# Reviewing an antibody Fv against a Brevundimonas DUF4376 protein

The starting design was an antibody Fv modelled against a DUF4376 domain-containing protein from Brevundimonas. It sat over the end of a target helix, the loop that follows, and one face of a second helix. All structures were computed, and each reported effect rests on a prediction about the interface, not on a measurement.

Target: MPLTLNDALLAPGHPFTVGDIQYPANVLDLWPRADLEALGLVWVDPPADPEPTLEEAKTAARASVRAKRWESHIVVTFNGVAFASDDTAATRLVAAISARQIAQAMGLEAATATAGWEAKDGAMVPMTLNDQRGLLLAGVAKTQAAFNRQAELMGEIDAAETVEAVNAIDQDTGWPE

Starting design: VH: EVQLVQSGAEVKKPGASVKVSCKASGYNITTALMYWVRQAPGQGLEWIGEIDPKDGETNFNEKFKSRATLTVDTSTSTAYLELSSLRSEDTAVYYCARKGLDDYWGQGTLVTVSS VL: DIQMTQSPSSLSASVGDRVTITCKASQNIWTSLAWFQQKPGKAPKGLIRSASSLQSGVPSRFSGSGSGTDFTLTISSLQPEDFATYYCQQYDDPPATFGQGTKVEIK

Computed backbone of the complex, before any changes:
């Protein structure tokens, strides 16, 4: 906490004067609080942080909306099981689907064959090619809904003309479930 | 190069069984599914079932499931279709076929069921 | 079971004609569709797999398109050797059902 003398903020690391007596700077670090108070030193709260500018508030709001969008679609429930549906998971799933389409067209694998796919809880779920296609579409639909909601909120942020309007935007609803 | 050669024509009485063979050459029979199709005179193609020669797993058209058996003898590179409790409507040409980059079909086996 | 319905059941055409055959699945089969050609007394011959991928040695006048439930085989300029019966087959879910066939005859 900053320290004042006669309502003036003391510069840390500098000597100060009370009456005709100059005190070395290390007195502020070494003396008990009671002795400092007896000199007339007063502990004060630091100044409040400045209010954000409109552009600072918008930048913070946009970052918050992007984070909520991310959280709203990185997991998808498919057939009662939660799976990762972030970009990395979607890429792996597309690769698996593509390879299995080729294998089935070439007769290397039956349509009923299953491959284990890791759920969010670490369980290996047996999935046919069509199960994996269903999972991909569920994740894509959720992701698209999340980006559509983000675009709506970004439009509201862009249109806001005051910090109060930015802070009134409801960022917590309208995300895919 | 790839060939599927089937056994010869059969004449059977109602209630009998037939076993059609399909000998594969020019590839390793365990590398691809083998499937069976039949065609009654003047009719279209009807899928009977398929077998994975690696593990013997099968899938059947429900119409045949109770009467059809598919097997593969990997030591002789030969697939078999056995159809029991034959009826006159089972009269058809029976084909074996393999998927791959290209499809390969046997020449067909005529099975005639008559009293 | 997935029903496969071909249209038309037969058609008459002249050499050089563009021929279009359609195949409709009773449910989504993605692109798990093959086309076959069969001439009298012969085994079927595979033309197309995965809805649109030509098999080896199949002339480029043959093409396939579609996904989901609606599929098309096109012969861009019919040749004398193309007079045959054509079948579609789905392989998305057993049984791997065929369409009823489309007979292409000389006009």
């Amino acid at each position: 906490m900053p320290l004042t003398l006669n309502d003036a903020l003391l510069a840390p690391g500098h000597p100060f004067t009370v009456g005709d007596i100059q005190y070395p700077a290390n007195v502020l670090d070494l003396w008990p609080r009671a002795d400092l108070e007896a000199l007339g030193l007063v502990w004060v709260d630091p100044p409040a942080d400045p209010e954000p500018t409109l552009e600072e508030a918008k930048t913070a709001a946009r970052a918050s909306v992007r984070a909520k969008r991310w959280e709203s679609h990185i997991v998808v429930t498919f057939n009662g099981v939660a799976f990762a549906s972030d970009d990395t998971a979607a890429t792996r799933l597309v690769a698996a689907i593509s390879a299995r389409q080729i294998a089935q067209a070439m007769g290397l694998e039956a349509a009923t064959a299953t491959a284990g796919w890791e759920a969010k809880d670490g369980a290996m779920v047996p999935m046919t090619l069509n199960d994996q296609r269903g999972l991909l579409l569920a994740g894509v639909a959720k992701t698209q809904a999340a980006f559509n909601r983000q675009a709506e909120l970004m439009g509201e942020i862009d249109a806001a003309e005051t910090v109060e309007a930015v802070n009134a935007i409801d960022q917590d609803t309208g995300w895919p479930e | 190069e790839v060939q599927l050669v089937q056994s010869g024509a059969e004449v059977k009485k109602p209630g009998a069984s037939v076993k059609v063979s399909c000998k594969a050459s020019g590839y390793n029979i365990t590398t691809a599914l083998m499937y069976w199709v039949r065609q009654a005179p003047g009719q279209g193609l009807e899928w009977i079932g398929e077998i994975d020669p690696k593990d013997g797993e099968t899938n059947f058209n429900e119409k045949f499931k109770s009467r059809a058996t598919l097997t593969v003898d990997t030591s002789t590179s030969t697939a078999y279709l056995e159809l029991s409790s034959l009826r006159s409507e089972d009269t058809a040409v029976y084909y074996c076929a393999r998927k791959g980059l290209d499809d390969y079909w046997g020449q067909g086996t005529l099975v005639t069921v008559s009293s | 079971d997935i029903q496969m319905t071909q249209s038309p059941s037969s058609l008459s055409a002249s050499v050089g004609d563009r021929v279009t055959i359609t195949c409709k699945a009773s449910q989504n089969i993605w692109t798990s569709l093959a086309w076959f050609q069969q001439k009298p007394g012969k085994a079927p011959k595979g033309l197309i797999r995965s809805a649109s991928s030509l098999q080896s040695g199949v002339p480029s006048r043959f093409s396939g398109s579609g996904s989901g439930t609606d599929f098309t085989l096109t012969i861009s300029s019919l040749q004398p050797e193309d007079f045959a019966t054509y079948y579609c087959q789905q392989y998305d879910d057993p049984p791997a059902t065929f369409g009823q066939g489309t007979k292409v005859e000389i006009k």

The prefixes H: and L: mark the binder's heavy and light chains, and unprefixed residues belong to the target. Numbering is sequential along each chain and follows no antibody scheme.

The heavy chain held the helix end and loop. H:G100 and H:L33 made backbone-to-backbone hydrogen bonds with M106 and G107 respectively, H:L101 lay against M106, and H:N59 hydrogen-bonded to T112. The light chain covered A105 and reached N130, R133 and L137 on the second helix.

## 1. H:G100D + H:L101Y

Both replacements fell in CDR-H3, where the glycine bonded to the M106 backbone and the leucine rested on the same residue. When they were introduced, predicted binding declined, and the starting design remained the running best. No reliable pose emerged, so the contacts offered no explanation.

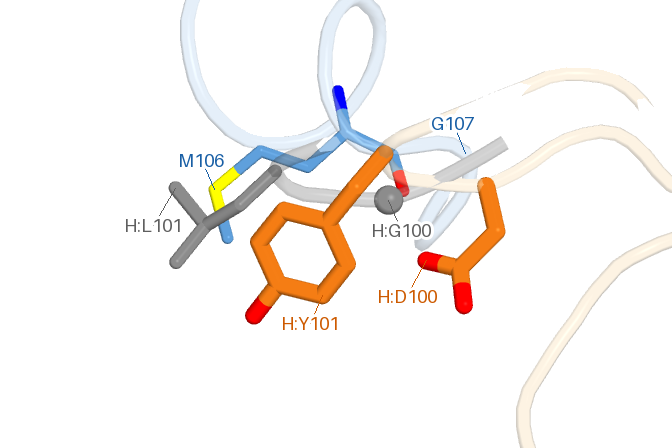
H:G100D + H:L101Y near M106 and G107, with old side chains in gray, new ones in orange and target residues in blue. In every panel, a dashed line is a polar contact in that particular model; a bond that most other predictions lack is treated as absent in the text.

## 2. H:A32N + H:K99A

H:A32 in CDR-H1 only grazed G107, while H:K99 in CDR-H3 pressed against it. The variant was predicted to associate far more readily and became the running best.

H:N32 hydrogen-bonded to the M106 backbone, H:A99 kept only light contact, and H:L101 gained packing against A105. An amide suits the exposed backbone at a helix end, and removing the long lysine may have allowed a closer fit, but the two effects were not separated.

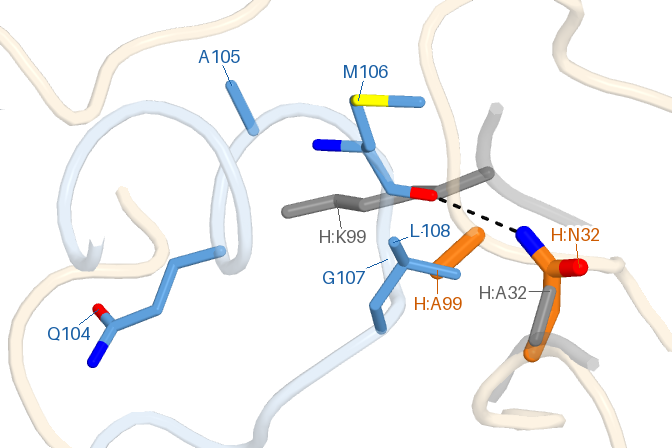
H:A32N + H:K99A beside target residues Q104 through L108.

## 3. H:N59L + L:R49Y

H:N59 in CDR-H2 hydrogen-bonded to T112, and the framework residue L:R49 brushed Q104 and A105. Computationally, the binder carrying this pair bound much less favorably than the running best and was dropped. It could not be placed with confidence. Leucine cannot supply the side-chain bond to T112, which is one plausible cause.

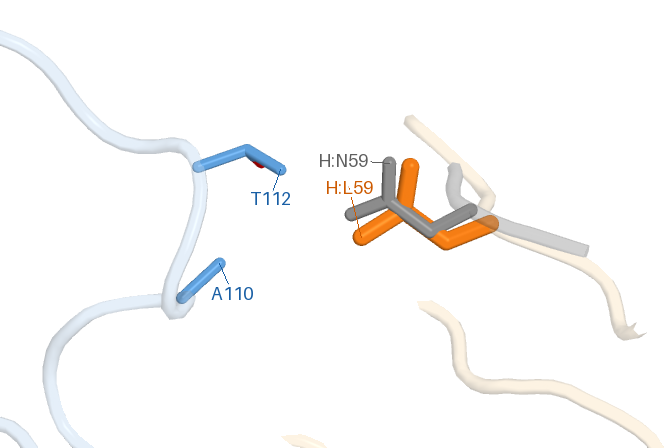
H:N59L with target residues A110 and T112.

## 4. H:N32F + H:L101H

H:N32 bonded to the M106 backbone, and H:L101 covered A105 and M106. With both replaced, modelled binding declined, and the running best stood.

H:F32 leaned on L108 in place of the hydrogen bond, and H:H101 hardly reached A105 and M106. The new nonpolar contact apparently did not repay those losses.

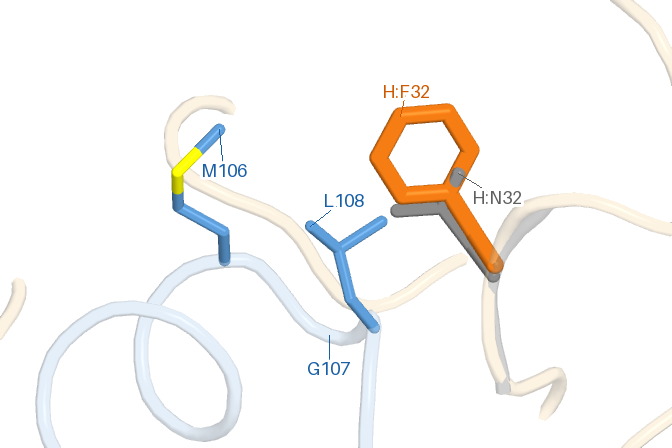
H:N32F with target residues M106, G107 and L108.

## 5. H:K54I + L:W30E

H:K54 in CDR-H2 skimmed L108, whereas L:W30 in CDR-L1 hydrogen-bonded to N130 and lay against R133. This variant was predicted to associate far less readily and was discarded.

No dependable pose was found. Glutamate might seem a natural partner for R133, but it lacks the broad ring that tryptophan offers an arginine. That loss may have mattered, although H:K54I could have contributed.

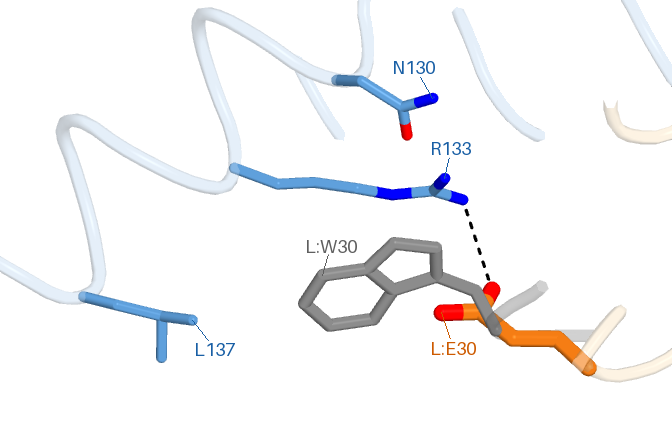
L:W30E with target residues N130, R133 and L137.

## 6. H:L101F + L:R49S

Both positions faced the helix end, H:L101 packing against A105 and M106 and L:R49 lightly touching Q104 and A105. In the computation, the variant bound much less favorably than the running best, and neither replacement was kept. Its placement was too uncertain to show whether the larger ring or the missing arginine was responsible.

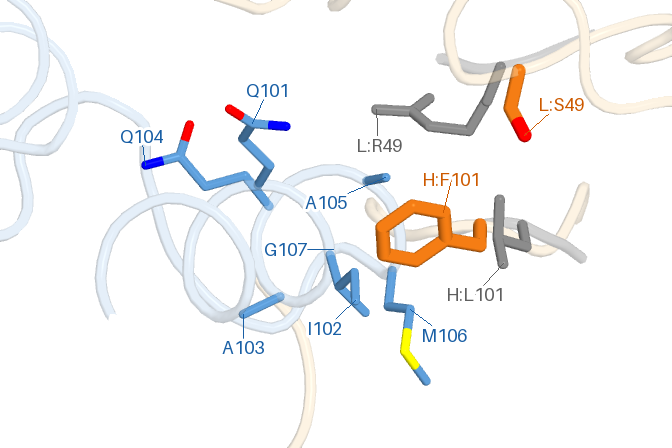
H:L101F + L:R49S laid onto the earlier design's pose, with target residues Q101 through G107.

## 7. H:N32F + H:L33A

These CDR-H1 neighbors bonded to the backbone of M106 and G107 respectively, and H:L33 also contacted A110. When both were replaced, predicted binding fell sharply, leaving the running best unchanged.

There was no trustworthy pose. Phenylalanine again removed the amide, and alanine, though still capable of a backbone bond, probably offered the loop too little surface.

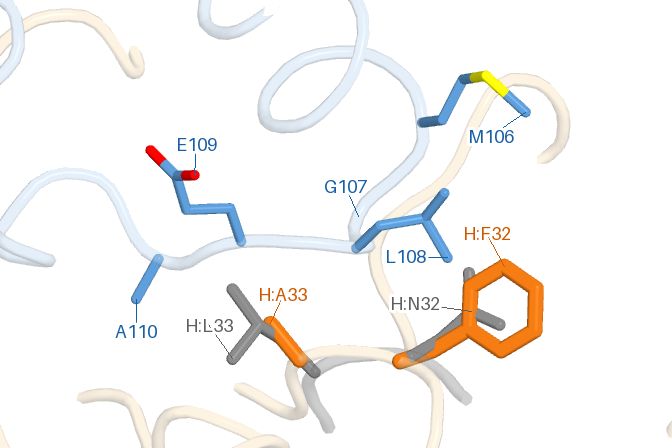
H:N32F + H:L33A along target residues M106 through A110.

## 8. H:T31Y + L:R49F

H:T31 in CDR-H1 made glancing contact with G107 and L108, as L:R49 did with Q104 and A105. The variant was expected to associate less readily than the running best and was set aside.

H:Y31 stayed as peripheral as the threonine, and L:F49 merely grazed A105. Such small contact changes did not explain the decline.

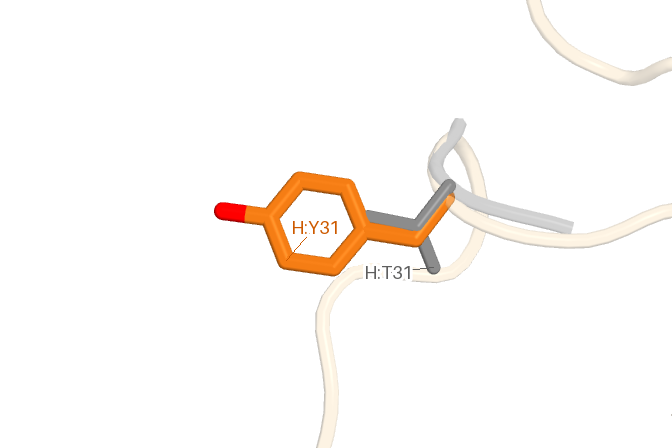
H:T31Y, with no target residue close enough to be drawn.

## 9. L:S32D + L:Y91W

L:S32 in CDR-L1 had no consistent target contact, and L:Y91 in CDR-L3 rested on A105. Computationally, the binder carrying both replacements bound more favorably and became the running best.

L:D32 formed a salt bridge with R133, while L:W91 preserved the A105 contact. The added charge pair was the most visible explanation, though the larger ring may also have helped.

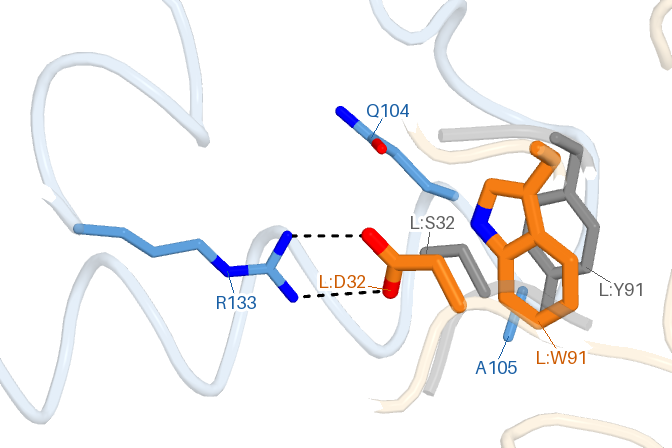
L:S32D + L:Y91W with target residues Q104, A105 and R133.

## 10. H:N28T + L:D92S

H:N28 in CDR-H1 made no lasting contact. L:D92 in CDR-L3 hydrogen-bonded to N130 and formed a salt bridge with R133. When this pair entered the running best, predicted binding improved, and both replacements were carried forward.

L:S92 kept the N130 bonds without the salt bridge, and H:T28 remained off the interface. Elsewhere, H:L33 gained packing against E109, H:K54 bonded to the L108 backbone, and H:L101 made a backbone-to-backbone bond with A105. With L:D32 already paired to R133, a second carboxylate may have been dispensable, but neither replacement was tested alone.

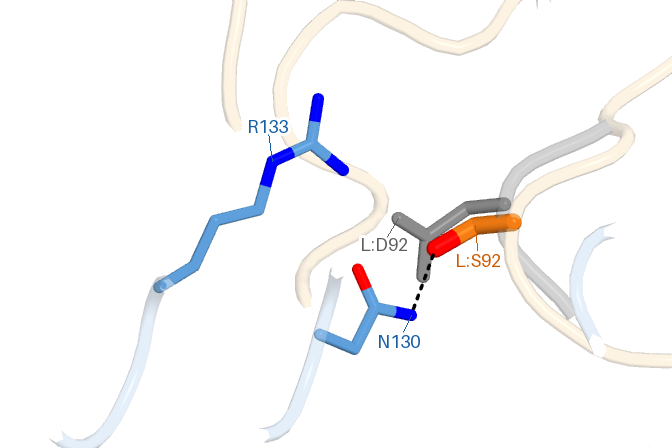
L:D92S with target residues N130 and R133.

## 11. H:G100Q + L:S92T

By this step H:G100 only brushed A105 through G107, while L:S92 bonded to N130. The variant was predicted to associate less readily and was not retained.

L:T92 preserved the N130 bonds, and H:Q100 touched the target only lightly. However, H:L33 lost its E109 packing, and H:K54 and L:R49 lost their bonds to the backbone of L108 and A105. Added bulk at either position may have shifted the fit.

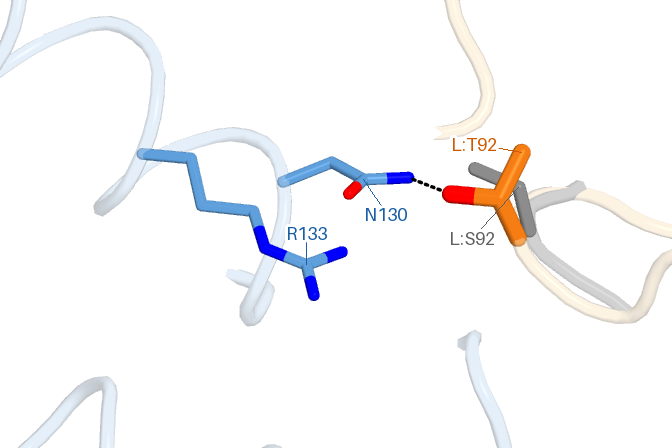
L:S92T with target residues N130 and R133.

## 12. H:L33S + L:S92L

H:L33 bonded to G107 and lay across G107, E109 and A110, while L:S92 held N130. As modelled, the binder with both replacements bound far less favorably, so the running best stayed.

No pose was convincing. The pair put a small polar group at a packing site and a nonpolar one at a hydrogen-bonding site, and either mismatch could have been costly.

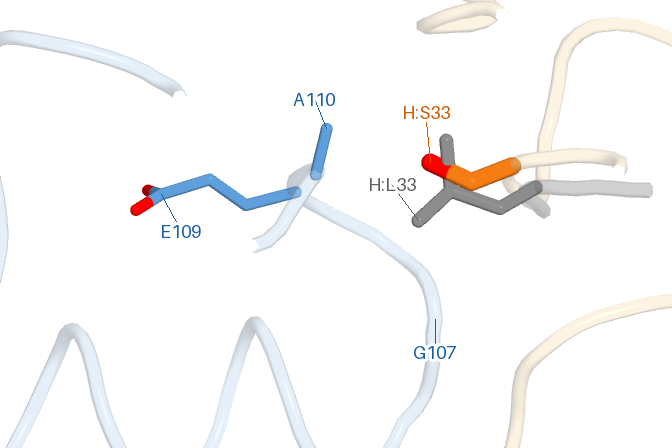
H:L33S with target residues G107, E109 and A110.

## 13. L:S92D + L:P94R

This step restored aspartate at the N130 contact and replaced the CDR-L3 proline that sat against T112. Predicted binding declined steeply, and the pair was rejected.

L:D92 regained the R133 salt bridge but lost the backbone bond with N130, and L:R94 left T112 to graze A110 and A111. L:R49 and L:W91 gained some packing, yet the heavy-chain contacts acquired in step 10 disappeared. Since earlier running bests had tolerated the aspartate, losing the proline was a plausible contributor.

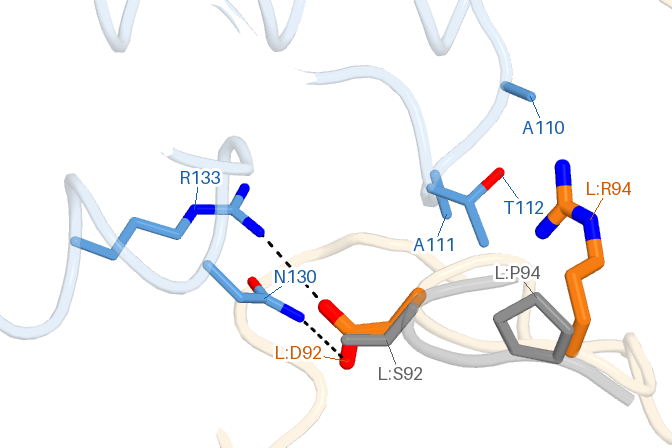
L:S92D + L:P94R with target residues A110, A111, T112, N130 and R133.

## 14. H:G100P + L:S50D

H:G100 lightly contacted A105 through G107, and L:S50 in CDR-L2 just reached A105. The variant was computed to associate far less readily than the running best and was not adopted.

The Fv moved to a different site, with H:P100 against T59, A60 and A63, and L:D50 near T59 and R62. Proline restricts the backbone and may have distorted CDR-H3, while the new charge may have been unwelcome beside A105.

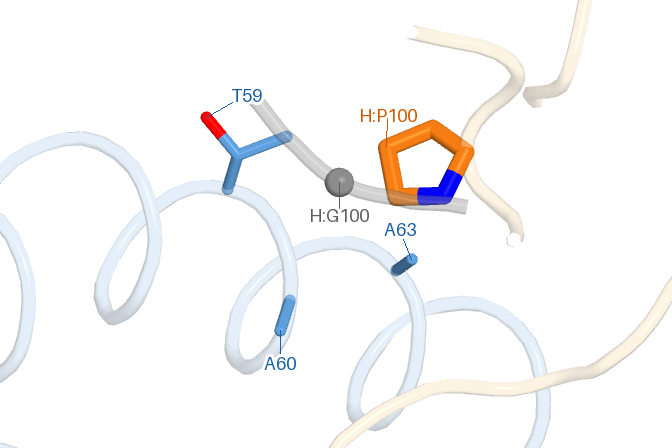
H:G100P with target residues T59, A60 and A63, the old binder laid onto the new pose.

## The resulting design and what the target favors

The overall best came from step 10 and carried H:N28T + H:A32N + H:K99A + L:S32D + L:Y91W + L:D92S. Its predicted binding was far better than that of the start, with moderate confidence in the modelled interface.

Final design: VH: EVQLVQSGAEVKKPGASVKVSCKASGYTITTNLMYWVRQAPGQGLEWIGEIDPKDGETNFNEKFKSRATLTVDTSTSTAYLELSSLRSEDTAVYYCARAGLDDYWGQGTLVTVSS VL: DIQMTQSPSSLSASVGDRVTITCKASQNIWTDLAWFQQKPGKAPKGLIRSASSLQSGVPSRFSGSGSGTDFTLTISSLQPEDFATYYCQQWSDPPATFGQGTKVEIK

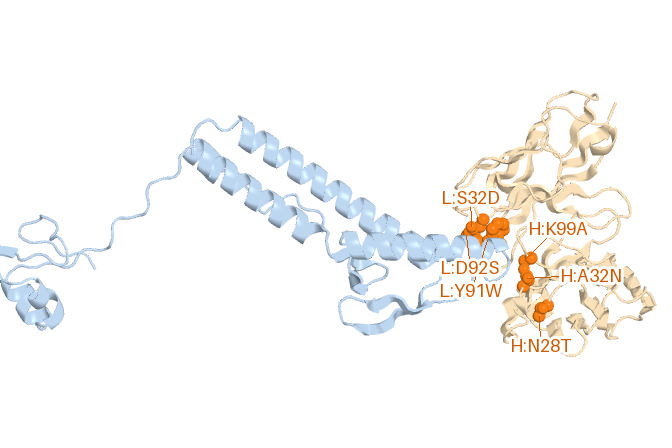
The whole final complex, with the target in pale blue, the binder in pale orange and side chains that differ from the start as orange spheres.

The predictions favored a binder that hydrogen-bonded to the target backbone from A105 to L108, using the polar side chains of H:N32, H:K54 and L:R49 and the backbones of H:L33 and H:L101. Those leucines and the aromatic L:W91 supplied the packing, alongside small residues at H:99 and H:100. T112 was held by the amide of H:N59 and the ring of L:P94. On the second helix, the favored arrangement was tryptophan at L:30, an acid at L:32 for R133, and a small hydroxyl side chain at L:92 for N130.

The predictions disfavored enlarging H:G100, placing rings at H:32 or H:101, shortening H:L33, and replacing H:N59, L:W30, L:R49 or L:P94. Every replacement was tried as part of a pair, so these cautions are firmest where different substitutions agreed: at H:33, H:100, H:101 and L:49.